Side-chain swaps in a minibinder against a Fido domain-containing protein

The target is a Fido domain-containing protein from Paenibacillaceae.

Target sequence: MTEQLTVPQLLAIHMMHQDRFDVSPGFRNPGFLLQLVDRPLLEGFSGGGDRSSLIRQAALYWHGLARARAFRDGNAALAIHTMMTFLLLNGQELRLDEDELVEAALLCSEWQMELEDCEAWISSRLVRPAPGEPEAPIPSMDKVFPPSYDR

Starting binder sequence: MSEELRKILEEIAEDLREVLKEIKEKGITDELEALIKMYFVLKKYRKKVLDYLDKASGGKASSIILGLMMFRIFIKFFVQFFKEFKKILQ

Predicted complex (target, then binder):
């Protein structure tokens, strides 16, 4: 079963983008968030976590949020990071550098990428995480949340 | 991974475990309330992580790039925290 993002999760992702804690979050059109939450499932044609279905759903999050502009600031970053969060939640990661990420976020937010362009961008960079893969600054989940930690 | 980064990540993980323990003990079931608690933990470490990343990049990474590097770290905590929260609700 594909894990979908919720409005609280989208809000949390937006909050994490703020570099300064005193910048007020501001809505431009919050109704778009309510509509967007269901689109990847309904339009992605997914029930089983198929790779191409995950790519289309991830692209729907990215493309939709970048263009809906539900918040006053940070919509381009929110859009691409929501896409990344959706993929990670469903066991997929992207291989990229941060310069590529900034360029793609700007291109999509400036209407230079259609949905199919977002799909192709994701597809060419989607990797299966390998056990013990080193060298990213991103922590191993086993070391951060060991299976035996207190619940 | 450097020892400095590992120490920072372990501190974050410990604080998040304490939040999950609190959630379980108090019977918190509201998703937004749980995610806000997680957010304040990550916020506490934001400067530490950014300072480390700036040093690790030799001072050459822009503020935007450093923020993206930090987000890639925080997203893994976010996803794991949310999965553990869902287990508590079951």
């Amino acid at each position: 079963m594909t894990e979908q993002l919720t409005v609280p999760q989208l809000l949390a992702i937006h909050m994490m983008h703020q570099d300064r804690f005193d910048v007020s979050p501001g809505f431009r059109n919050p109704g778009f968030l309510l509509q967007l939450v269901d689109r990847p499932l309904l339009e992605g044609f997914s029930g089983g976590g198929d790779r191409s279905s995950l790519i289309r759903q991830a692209a729907l999050y990215w493309h939709g949020l970048a263009r809906a502009r539900a918040f006053r600031d940070g919509n381009a970053a929110l859009a691409i990071h929501t896409m990344m969060t959706f993929l990670l939640l469903n066991g997929q990661e992207l291989r990229l550098d941060e310069d590529e990420l900034v360029e793609a976020a700007l291109l999509c937010s400036e209407w230079q990428m259609e949905l199919e362009d977002c799909e192709a961008w994701i597809s060419s960079r989607l990797v299966r995480p390998a056990p013990g893969e080193p060298e990213a600054p991103i922590p191993s989940m086993d070391k951060v949340f060991p299976p035996s930690y207190d619940r | 991974m450097s020892e400095e980064l590992r120490k920072i990540l372990e501190e974050i993980a410990e604080d998040l475990r304490e939040v999950l323990k609190e959630i379980k003990e108090k019977g918190i079931t509201d998703e937004l309330e749980a995610l806000i608690k997680m957010y304040f933990v990550l916020k506490k470490y934001r400067k530490k992580v950014l300072d480390y990343l700036d040093k690790a990049s030799g001072g050459k990474a822009s503020s935007i790039i450093l923020g993206l590097m930090m987000f890639r770290i925080f997203i893994k905590f976010f996803v794991q925290f949310f999965k553990e929260f869902k287990k508590i609700l079951q």

All structures and effects on binding described here are computed predictions, not laboratory measurements.

1. The first round makes the swap F71M in binder helix 3, where the phenylalanine rests against target M16, H17 and H81. Relative to the starting design, predicted binding is essentially unchanged. Methionine meets the same residues, suggesting that this site does not need an aromatic ring. The starting design remains the running best.

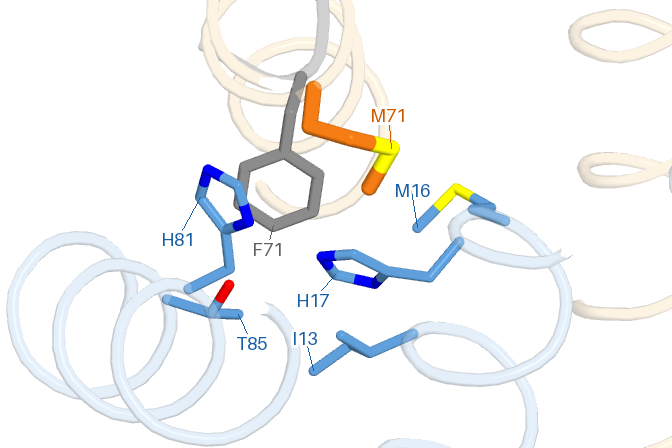
F71M near target M16, H17 and H81, with the old side chain gray, the new one orange and target residues blue. The close-ups each come from a single predicted structure, whose polar contacts are dashed; a bond that most other predictions lack is treated as absent in the text.

2. I65Y and K83M both alter helix 3, where I65 lies against target E98 and D99, and K83 grazes target L89. The modelled interface is plausibly less stable, and the pair is dropped. The variant cannot be placed reliably on the target, so its contacts offer no explanation.

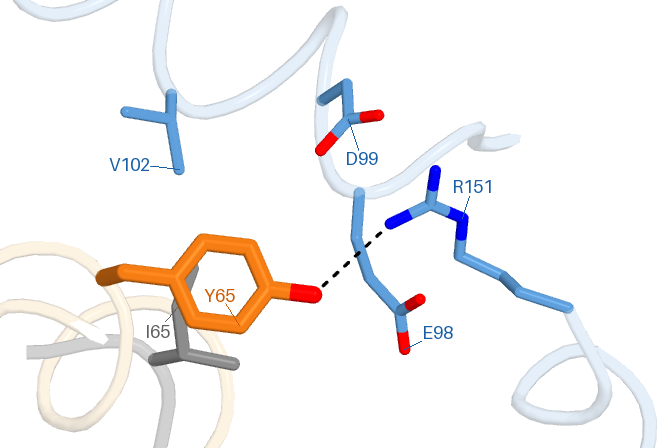
I65Y beside target E98, D99 and V102.

3. Consider K24R with F74L. K24, in helix 1, hydrogen-bonds to the backbone of target R151, while F74, in helix 3, brushes target M16. The pair is predicted to hurt binding and is set aside. No dependable binding arrangement emerges, and either swap could be responsible.

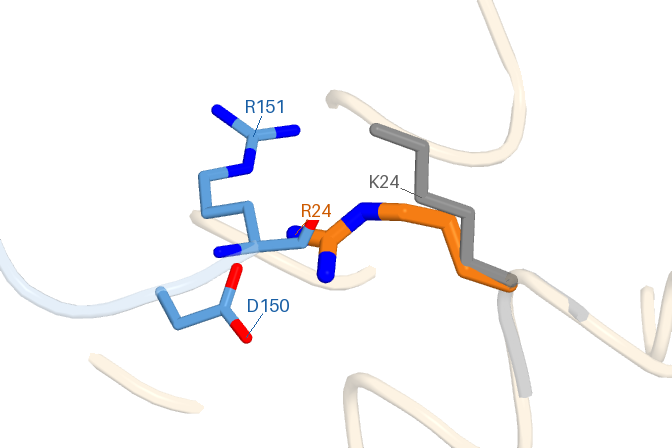
K24R near target D150 and R151, with the variant laid onto the earlier design's pose.

4. F82I replaces a helix 3 ring that contacts target Q9. The computed effect on binding is strongly favorable, and the variant becomes the running best. Isoleucine still meets Q9, which gains a hydrogen bond from binder E31. Binder L42 and R72 reach target M16 and L96 respectively, although binder L68 loses target V102. The smaller, branched side chain may let the helices settle more snugly.

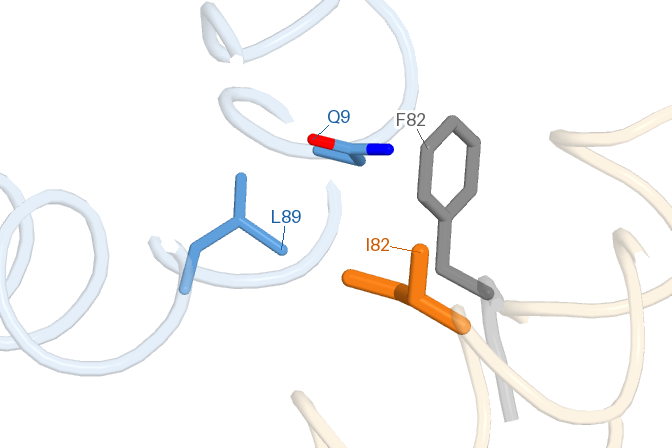
F82I with target Q9 and L89.

5. R17K in helix 1 accompanies E84Y in helix 3. R17 hydrogen-bonds to the backbone of target V144 and touches target F145 and P146; binder E84 also touches F145. With both swaps in the sequence, affinity is expected to stay about the same, and neither is kept. The binder shifts and neither new residue holds a steady contact, suggesting that the old contacts contribute little.

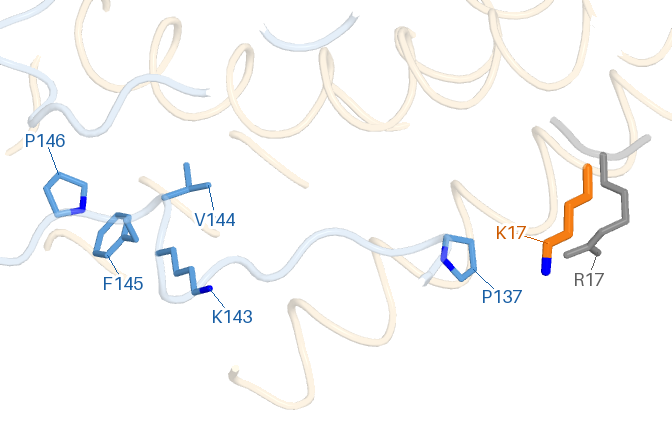
R17K alongside target V144, F145 and P146.

6. L68F enlarges a helix 3 side chain seated on target H81, E98 and L101. Predicted affinity increases over the running best, and the swap is carried forward with F82I. In a shifted pose, the ring contacts target F21, A77, H81, L101, V102 and A105. It probably fills this largely nonpolar pocket better than leucine, outweighing the loss of binder R17's hydrogen bond to target V144.

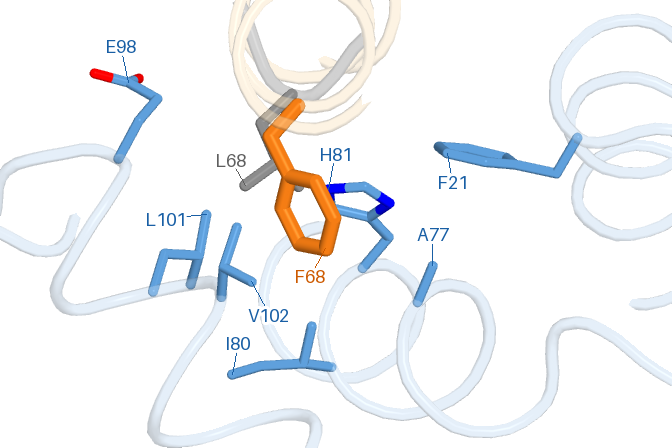
L68F among target F21, A77, H81, L101 and V102.

7. I65K places a positive charge where isoleucine touches target E98, D99 and V102. Modelled binding stays near that of the running best, which is retained. The lysine forms a salt bridge with D99 but loses V102 as the binder shifts. The charge pair may only repay the cost of shedding water and nonpolar contact.

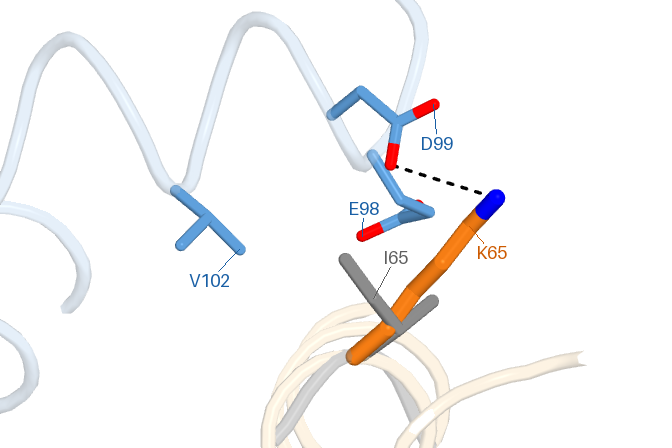
I65K facing target E98, D99 and V102.

8. F78L trims a helix 3 residue that spans target Q9, A12, I13 and T85. The predicted interface is plausibly as stable as before, and the swap is not adopted. The pose changes and leucine keeps only I13, so the ring's wider reach appears dispensable.

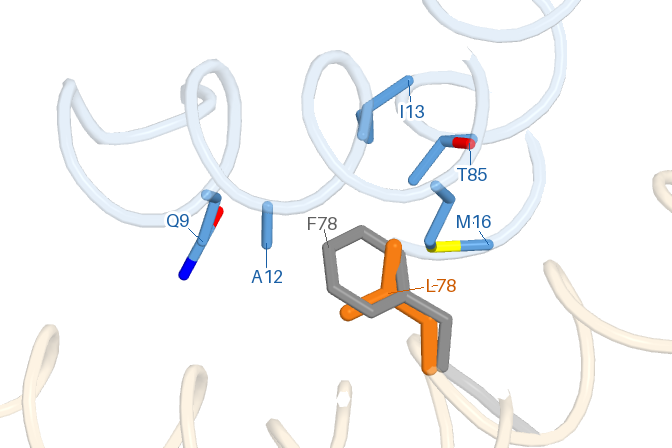
F78L with target Q9, A12, I13 and T85.

9. Consider F71M together with E84A. F71 sits on target M16, H17 and H81, while E84 only skims target I138, P139, M141 and K143. The pair makes little difference to predicted binding, and the running best stands. Methionine again preserves the ring's partners, and alanine has no lasting contact, consistent with a peripheral role for binder position 84.

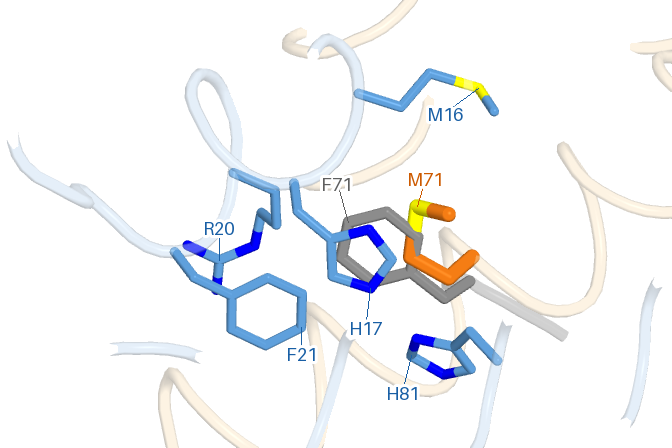
F71M surrounded by target M16, H17, F21 and H81.

10. I64L and K87I lie toward opposite ends of helix 3, where I64 touches target V102 and K87 touches target I138. The computed effect on binding is roughly neutral, and neither is retained. In a shifted pose, leucine adds target F21, while the new isoleucine finds no stable partner and binder R46 loses its salt bridge to target D19. Gains and losses may cancel.

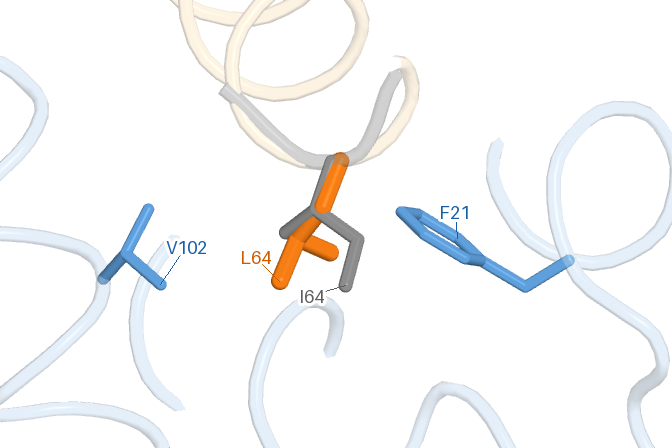
I64L near target F21 and V102.

11. I65K is paired with E84A, replacing the isoleucine on target E98, D99 and V102 and the glutamate that grazes the target's C-terminal stretch. Once both are present, expected affinity is about the same, leaving the running best in place. Lysine again pairs with D99, and alanine contacts target Y149, hydrogen-bonding to it through its own backbone. Binder positions 64 and 65 both lose V102, perhaps offsetting these additions.

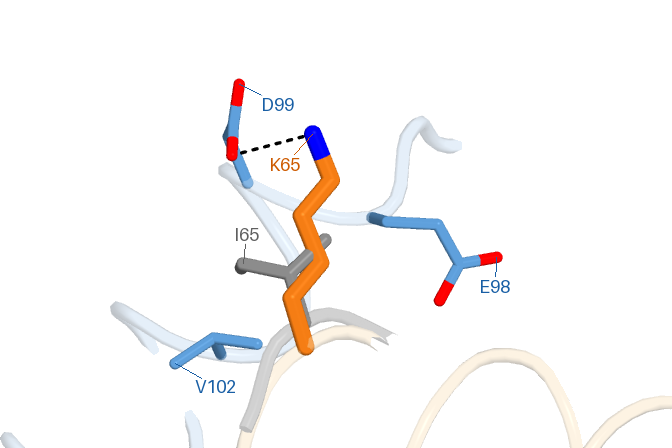
I65K next to target E98, D99 and V102.

12. I65K and F71R replace two nonpolar residues with charged ones, the first on target E98, D99 and V102, the second on target M16, H17 and H81. Predicted affinity is maintained, and the pair is not carried forward. Lysine bridges to D99, while arginine keeps H17 and H81, hydrogen-bonds to the M16 backbone and forms a salt bridge with target D19. Its long stem probably substitutes for the ring while its charged tip finds polar partners.

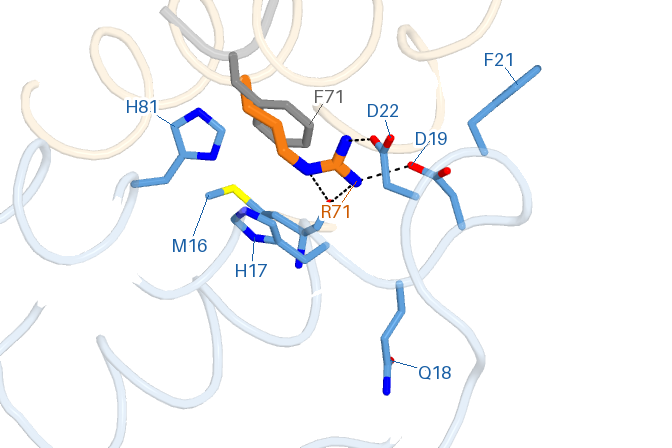
F71R with target M16, H17, D19 and H81.

13. I65M and F68D replace the isoleucine on target E98, D99 and V102 and the ring in the pocket around target A77, H81 and L101. Relative to the running best, predicted binding deteriorates, and both are discarded. Methionine retains only E98. Aspartate hydrogen-bonds to H81 and touches L101, but vacates much of the pocket and brings its negative charge close to E98. That is a likely cause, although the two swaps are not tested separately.

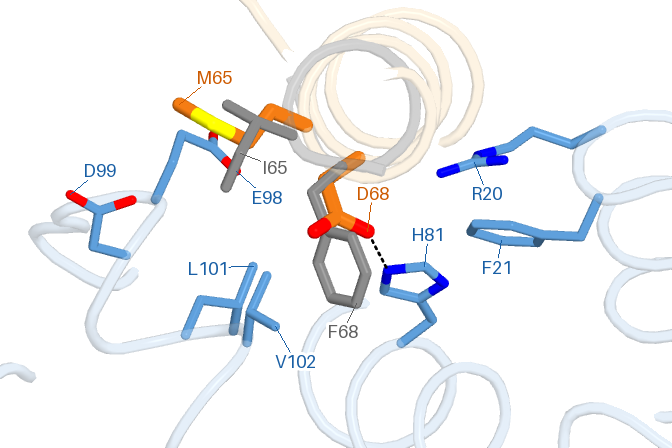
F68D and I65M near target H81, E98, D99, L101 and V102.

14. F71M and F78L remove two helix 3 rings, one on target M16, H17 and H81, the other on target Q9, A12, I13 and T85. The modelled interface is plausibly more stable, and both swaps enter the running best. Methionine keeps its predecessor's partners, and leucine touches I13 and M16. The binder shifts: in helix 2, I36 reaches target F21, while Y39 and R46 hydrogen-bond to the backbones of target R20 and M16. Neither swap helps without the other in earlier rounds, so reducing both rings may be what lets helix 2 engage more closely.

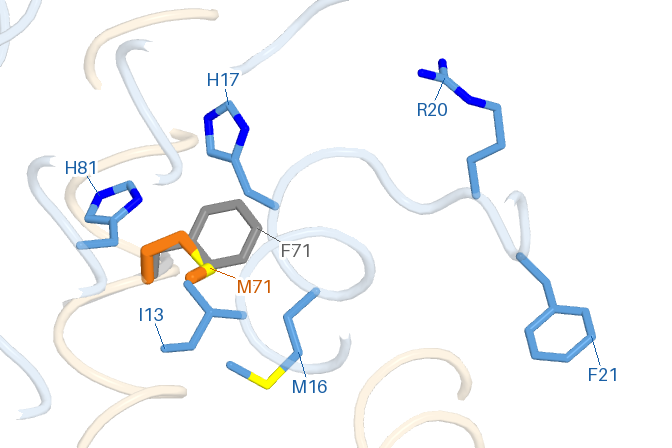
F71M among target I13, M16, H17 and H81.

15. Consider V79E, which replaces a helix 3 valine nestled against target L88 and L89. It is predicted to hurt binding severely and is rejected. No reliable pose is obtained, but pressing a carboxylate against two leucines would probably strip it of water without supplying a polar partner.

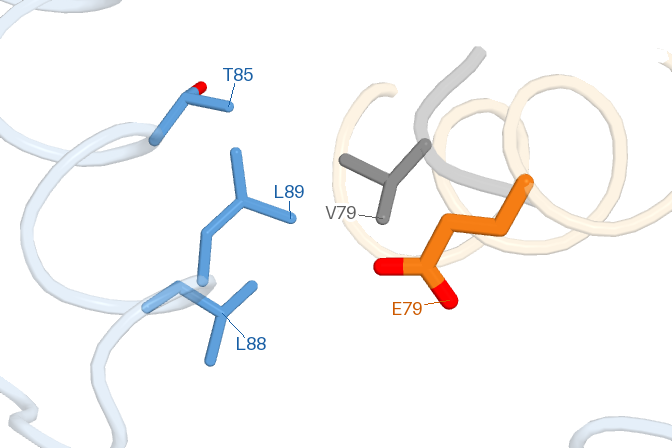
V79E beside target T85, L88 and L89.

16. E10I in helix 1 accompanies I65K. E10 has only glancing contact with target V144, and I65 rests on target E98, D99 and V102. The predicted effect on binding is about neutral, and the running best is unchanged. The new isoleucine makes no consistent contact, and lysine once more exchanges V102 for a salt bridge with D99, apparently an even trade.

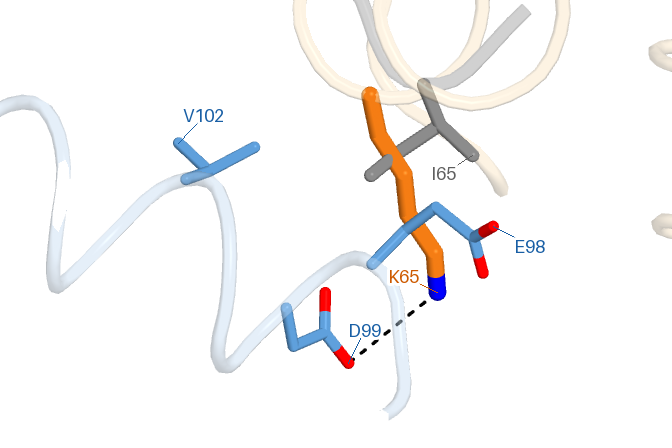
I65K with target E98, D99 and V102.

The best design overall carries L68F, F71M, F78L and F82I, and its predicted binding is far better than that of the starting design.

Final binder sequence: MSEELRKILEEIAEDLREVLKEIKEKGITDELEALIKMYFVLKKYRKKVLDYLDKASGGKASSIILGFMMMRIFIKFLVQFIKEFKKILQ

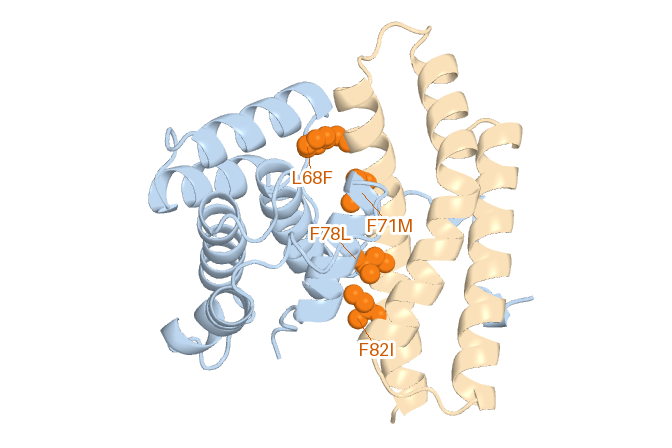
The final complex, with the target pale blue, the binder pale orange and side chains that differ from the start shown as orange spheres.

The predictions favor a binder whose helix 3 presents a mostly nonpolar face, with side chains sized to each site. Position 68 suits phenylalanine in the pocket formed by target A77, H81, L101, V102 and A105. Position 79 suits valine against target L88 and L89, and position 82 does much better with isoleucine than phenylalanine beside target Q9. Methionine at 71 and leucine at 78 are favored as a pair around target M16. Polar contacts border this core in the model, though no swap tests them directly: binder E31, Y39, K43 and R46 in helix 2, and salt bridges from binder R72 and K86 to target E98 and E3.

The predictions argue against glutamate at binder position 79 and probably aspartate at 68. The pairs I65Y with K83M and K24R with F74L are also disfavored, for unresolved reasons. Adding a salt bridge to target D99 brings no clear predicted gain; the improvements come from adjusting the size and shape of nonpolar side chains on helix 3.